# Substitutions in a minibinder against a DUF952 domain-containing protein

The target is a DUF952 domain-containing protein from Spirosomataceae.

Target sequence: MATIYHITTKDWWATFENLDYYESPTFNEETFIHLSTTEQVSGVLERYYAGQTNLLKLHVDTEKLSAALKYEQATNNEYFPHLYGRLNKSAVLVVEFI

Starting binder: QSYLYLSINVSFLSKKERELFKKFFERQDPDVKVKFKDGKIYVEGPSSERMEKFFEKLQKKYGNDKKALKEFIKRLSLIFN

Predicted structure:
Amino acid sequence: MATIYHITTKDWWATFENLDYYESPTFNEETFIHLSTTEQVSGVLERYYAGQTNLLKLHVDTEKLSAALKYEQATNNEYFPHLYGRLNKSAVLVVEFI
Amino acid sequence: QSYLYLSINVSFLSKKERELFKKFFERQDPDVKVKFKDGKIYVEGPSSERMEKFFEKLQKKYGNDKKALKEFIKRLSLIFN
Repeated sequence: MATIYHITTKDWWATFENLDYYESPTFNEETFIHLSTTEQVSGVLERYYAGQTNLLKLHVDTEKLSAALKYEQATNNEYFPHLYGRLNKSAVLVVEFI
Repeated sequence: QSYLYLSINVSFLSKKERELFKKFFERQDPDVKVKFKDGKIYVEGPSSERMEKFFEKLQKKYGNDKKALKEFIKRLSLIFN
């Protein structure tokens, strides 16, 4: 069992409060949701979210995902988990305010 | 030998909105170059079928639809600041 993470804003997450799924703000354009391993989270926060205070870290159970998960080479030649589909909320174990 | 992936009129976008758009493009690949000139954004990089197809879809969707582009930029502000 492996846990991976998604960083989003409180307000964006709230727009999905009555749905059983979540989509990232750029999902329609990119066709996948950006996720991060434990080791990658700090870099994501520094590169994209520095100085922001209304962030959530979603803890995602990879074994409960309904959409296909692919590890693809991206920033810094690292392989990042990309979810090709909507994030089923049943796979979200924890919604952590950070 | 850079390939021009995309050019879109952004003269109607604020300075902050243009920066959000730039950050989105730069996130796609480290070899992407973004330039602003004469009210347009230009996005270039090495030849790649995947990148050319990705940007072609964006050009078709947002190149001539100011309202759709504004809506997309609004969504980008939820990721970048």

Nothing here rests on measurement; all structures and binding effects are predictions.

## K61E and Y62A

For the K61E/Y62A mutant, predicted affinity falls relative to the baseline, the starting binder. In the binder's second helix, Y62 hydrogen-bonds to target E29 and K61 grazes it. Neither replacement holds a contact, and binder L58 also leaves E29. Losing a donor and adding an acid may both disfavor this carboxylate.

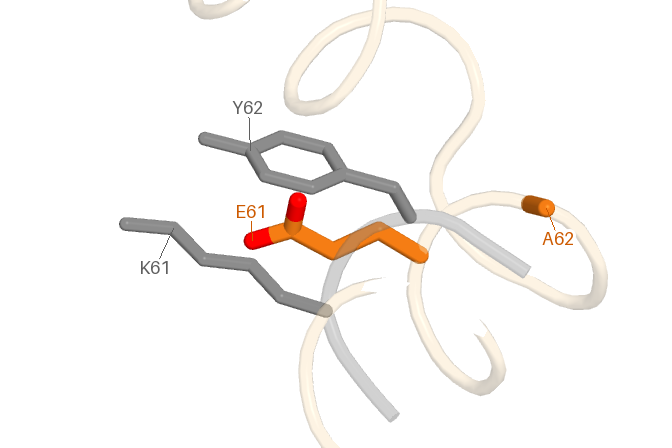
K61E and Y62A, with the old binder overlaid on the new pose, old side chains gray and new orange; target residues, blue elsewhere, are too distant to draw. In every panel, a dashed line is a polar contact in that particular model; some don't hold up in repeat predictions, and the text doesn't count them.

## P30G and L78Y

With P30G and L78Y, the computed binding outlook improves, and this mutant becomes the baseline. Binder loop position 30 has no steady contact either way. In the third helix, L78 lies against target W12 and P25; tyrosine keeps both and reaches D11, plausibly suiting a ring-lined patch with a polar edge. Binder F54 and K57 also pick up target E29, and K57 bonds to the target's N28 backbone.

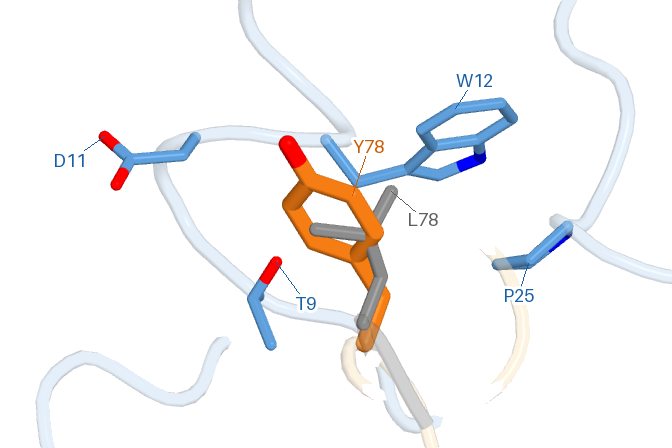
L78Y beside target T9, D11, W12 and P25.

## E26L and G45V

Computationally, the binder carrying E26L and G45V compares favorably with the baseline and replaces it. Neither position, in the first helix and third strand respectively, holds a target contact before or after, so contacts do not explain the gain. Valine's preference for strands might steady the fold.

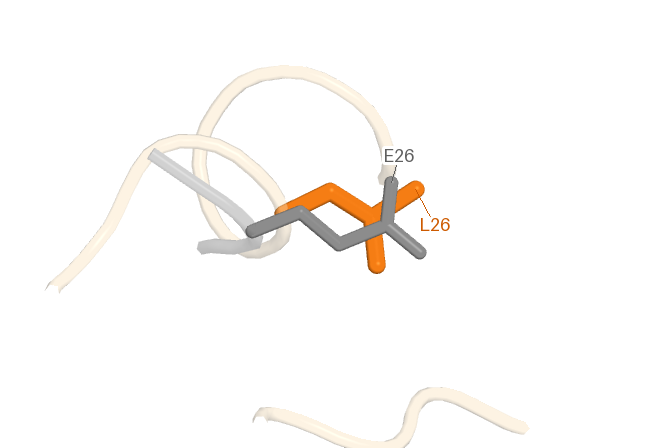
E26L, with no target residue near enough to draw.

## F72G and F80Q

F72G with F80Q sends predicted binding sharply downward. In the baseline's third helix, F72 rests on target T26 and E29, and F80 on target Y48. The mutant has no reliable docked arrangement, perhaps because both aromatic surfaces go at once.

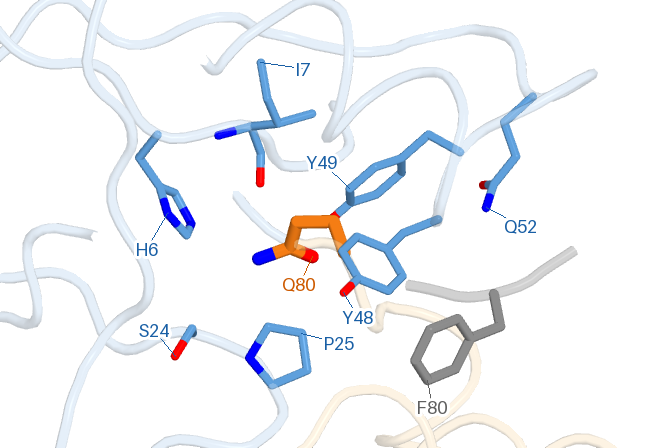
F80Q overlaid on the earlier pose, near target P25, Y48, Y49 and Q52.

## Y62G

Set against the baseline, Y62G is predicted to bind far worse. It removes the hydroxyl that bonds to target E29, and no convincing pose remains. The earlier alanine mutant also lost that bond but suffered less, so glycine may additionally loosen the helix, although the backgrounds differ.

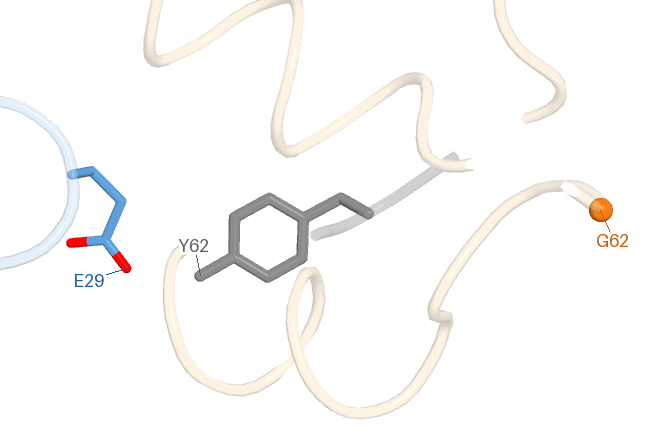
Y62G overlaid on the earlier pose, beside target E29.

## K57T and F72L

Put simply, K57T with F72L is expected to make the binder hold much less tightly. Threonine loses the lysine's bond to the target's N28 backbone and only brushes E29. Leucine keeps target E29 but gives up T26. Both side chains may be too short, and new contacts from binder R50 to target F32 and binder Y78 to target T9 do not compensate.

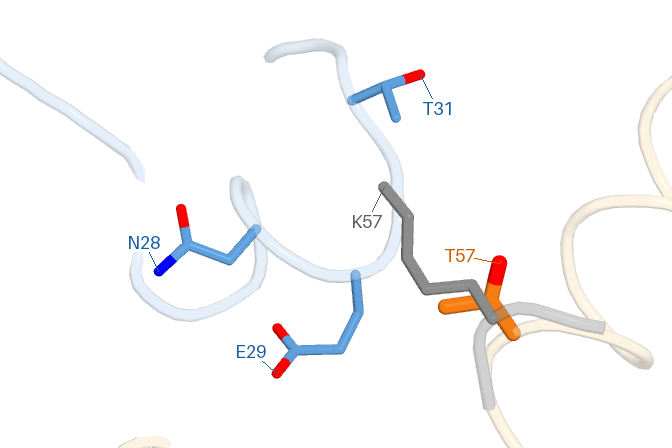
K57T near target N28, E29 and T31.

## D29S

For the D29S mutant, predicted affinity rises, and it becomes the baseline. The binder's loop aspartate leans on target A74, whereas serine only skims A74, T75 and N77. Next door, binder G30 gains a main-chain hydrogen bond with A74, and binder Y78 settles against target P25 again. A smaller, uncharged residue probably lets the loop approach the target strand.

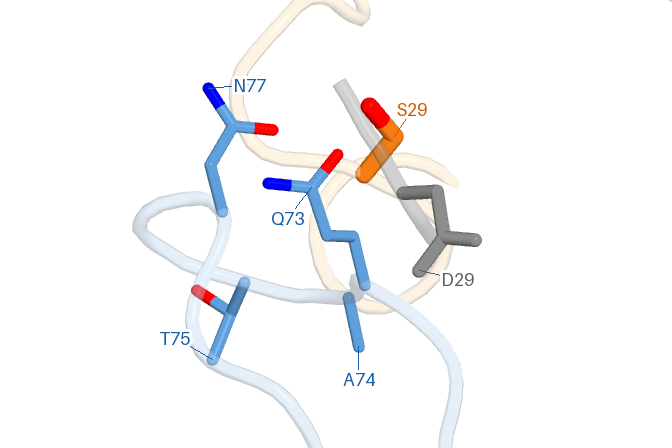
D29S beside target Q73, A74, T75 and N77.

## R75L and I79T

The modelled outlook for R75L with I79T is strongly negative. In the binder's third helix, R75 lies on target W12, bonds to the P25 backbone and forms a salt bridge with E29; leucine keeps only W12. Threonine trades I79's packing on target P25 and Y49, and its backbone bond to Q52, for a backbone bond to Y49. Each substitution seems to bring the wrong polarity.

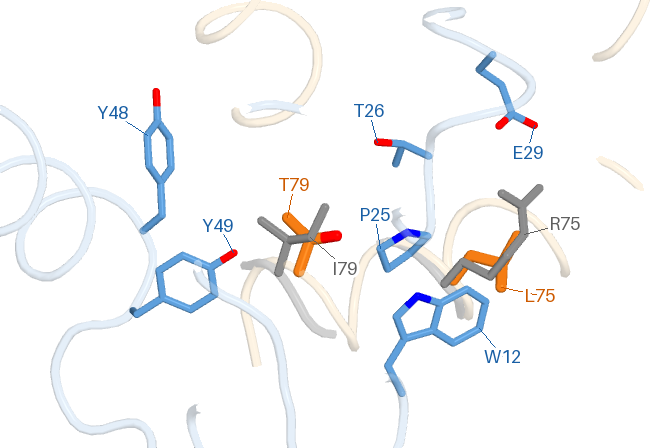
I79T and R75L among target W12, P25, T26, E29, Y48 and Y49.

## Q28K and R75K

In the calculations, Q28K with R75K compares very unfavorably with the baseline. The local contacts hardly explain it: K28, in the first helix, turns a hydrogen bond to target E30 into a salt bridge, and K75 keeps the arginine's interactions. However, binder G30, F54 and Y78 lose target A74, E30 and P25 respectively, suggesting a subtly disturbed fit.

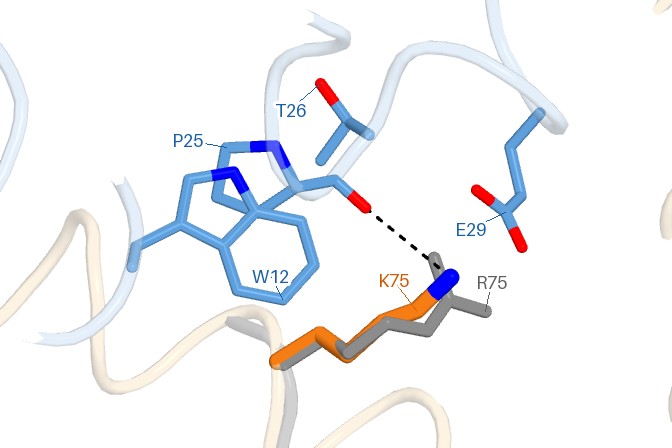
R75K with target W12, P25, T26 and E29.

## S29F and E71K

S29F with E71K moves predicted binding steeply down. Binder position 71 stays without a steady contact, while F29 gives up serine's light touch on the target strand. Binder G30, Y78 and F80 lose target A74, P25 and Y48 respectively, despite new backbone bonds from binder R27 and Y78. The ring may be too bulky for this loop.

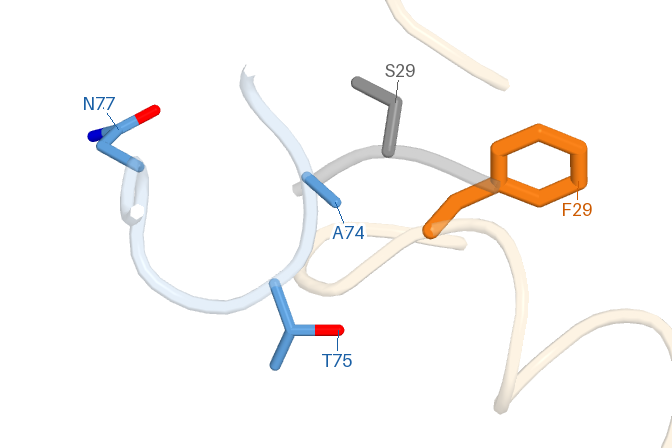
S29F near target A74, T75 and N77.

## R27Q and R75M

Against the baseline, the R27Q/R75M mutant is computed to be far worse, with no trustworthy pose. In the first helix, R27 bonds to target T26, pairs with E30 and lies against H34 and Y48. Replacing both arginines removes the salt bridges to target E29 and E30 together, a likely cause.

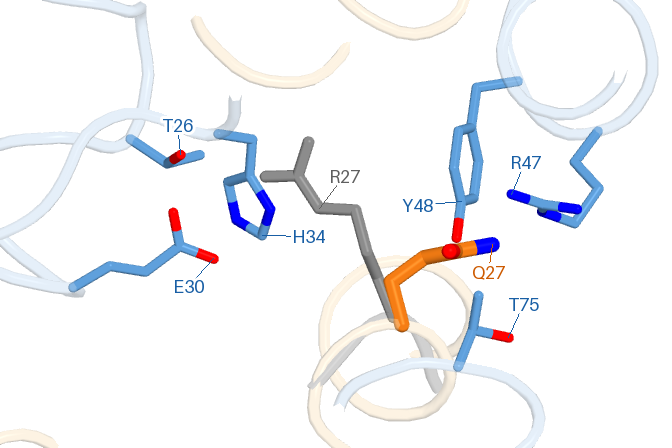
R27Q overlaid on the earlier pose, among target T26, E30, H34, R47, Y48 and T75.

## F24A and K61R

In short, F24A with K61R should leave the binder holding about as before, by prediction, and the baseline stays. Alanine gives up the first-helix ring's packing on target T26 and E30. Where lysine only grazed the target, R61 bonds to the N28 backbone and pairs with E29. Binder N81 adds bonds to the target backbone at Y48 and A50. Gains and losses may cancel.

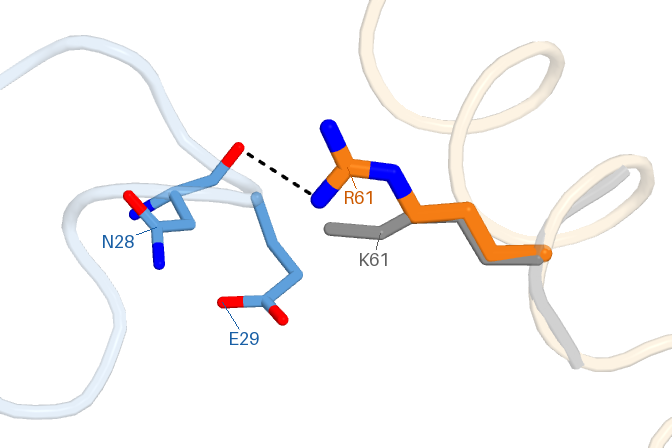
K61R beside target N28 and E29.

## F24L and R27N

For the F24L/R27N mutant, predicted affinity drops far below the baseline. Leucine scarcely reaches target T26 and E30. Asparagine bonds to target Y48 and T75 but abandons T26, H34 and the E30 salt bridge, and binder I79 loses target Q52. Since F24 could go in the previous mutant, R27 is the likelier culprit, though neither substitution is isolated.

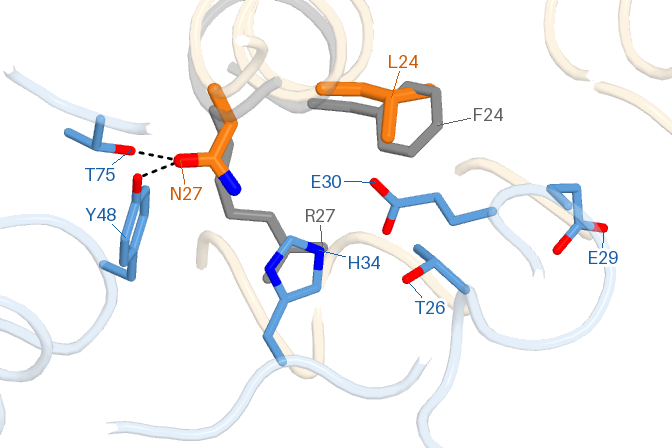
R27N and F24L among target T26, E29, E30, H34, Y48 and T75.

## D31E and R75Q

With D31E and R75Q, the predicted outlook is much poorer. The binder loop loses a faint contact with target N77. Q75 keeps target W12 and the P25 backbone bond but cannot form the E29 salt bridge, and binder I79 loses target Q52. Charge may matter here, though the lysine mutant suggests it is not sufficient.

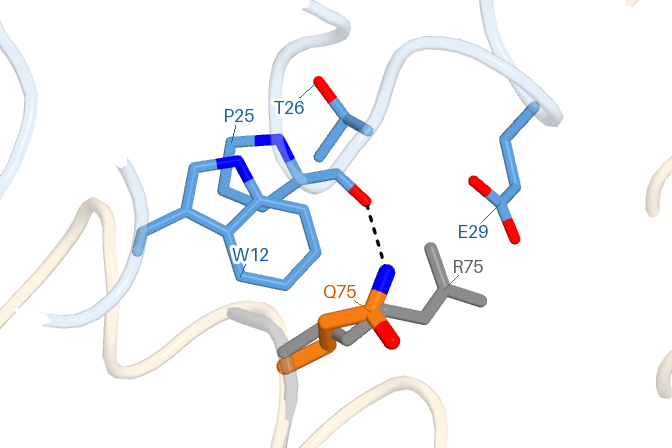
R75Q with target W12, P25, T26 and E29.

## L58F and I79V

Computationally, the binder carrying L58F and I79V falls short of the baseline. F58 still rests on target E29, but binder K57 loses that residue and binder F54 loses target E30, perhaps through crowding. The shorter V79 keeps target P25 while losing Y49 and Q52. Bonds from binder N81 to the target backbone do not make up the difference.

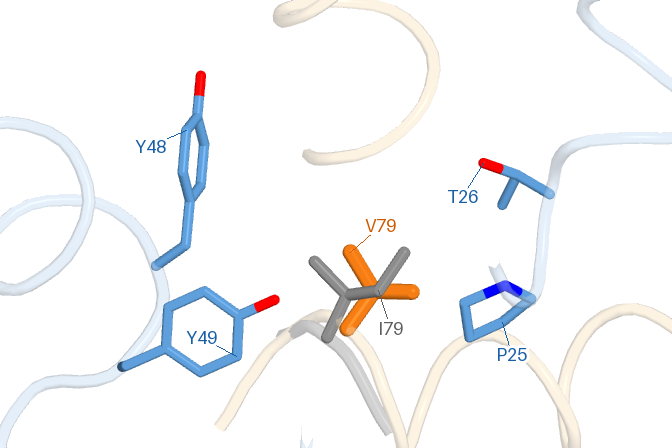
I79V near target P25, T26, Y48 and Y49.

## Q28E

Q28E shifts predicted binding downward. The binder's glutamine hydrogen-bonds to target E30; glutamate has nearly the same shape and still touches it, but sets one negative charge beside another. Repulsion in place of a hydrogen bond is the natural reading.

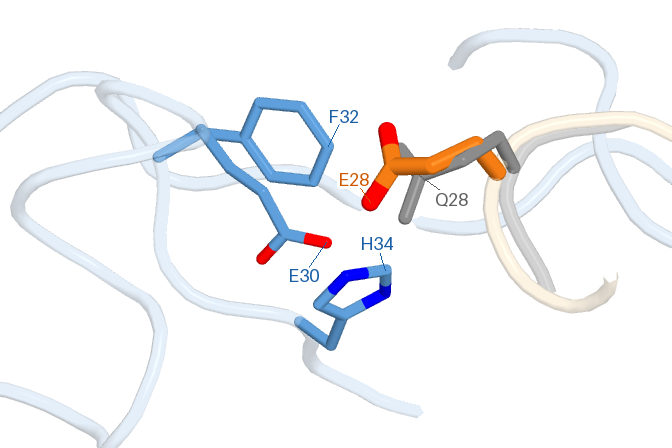
Q28E beside target E30, F32 and H34.

## F80H

Compared with the baseline, F80H is modelled as far worse. Phenylalanine sits against target Y48, while histidine only brushes Y48 and Q52. Binder G30 also loses target A74, and binder Y78 loses P25. A smaller, more polar ring apparently seats this end of the helix poorly.

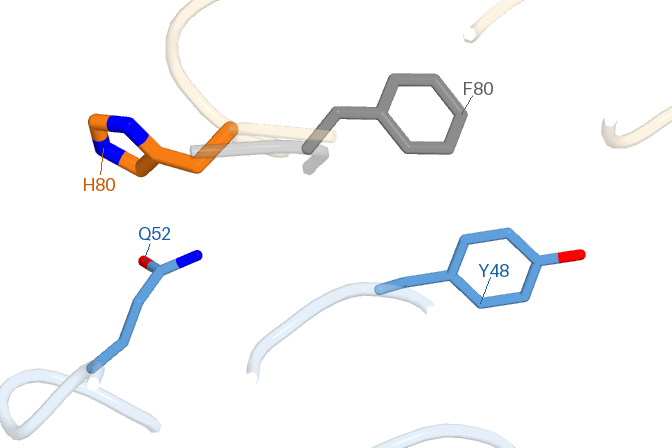
F80H beside target Y48 and Q52.

## What the target wants

The best design carries E26L, D29S, P30G, G45V and L78Y. It is predicted to bind far better than the start, with a confidently modelled interface.

Final binder: QSYLYLSINVSFLSKKERELFKKFFLRQSGDVKVKFKDGKIYVEVPSSERMEKFFEKLQKKYGNDKKALKEFIKRLSYIFN

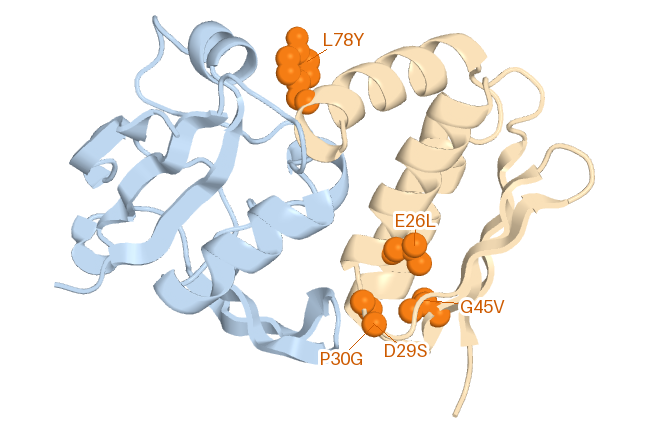
The final complex, target pale blue and binder pale orange, with side chains that differ from the start as orange spheres.

The predictions favor surrounding target E29 and E30 with cations and hydrogen-bond donors: binder R75 and Y62 for E29, R27 and Q28 for E30, and K57 at the neighboring N28 backbone. Binder F54, L58 and F72 supply packing around these acids, as does F24, which can go without net cost when K61R accompanies the change.

Against target W12, P25, Y48 and Y49, the predictions favor large, mostly nonpolar side chains: binder Y78, I79 and F80. Beside target A74, they favor a small, uncharged binder residue at 29, with G30 bonding through its backbone.

The clearest things to avoid in the binder, each tested alone, are an acid at 28, glycine at 62 and histidine at 80. Bulk at 29, smaller residues at 72 or 79, and replacing R27 or R75 also look unfavorable, though that evidence comes from paired substitutions.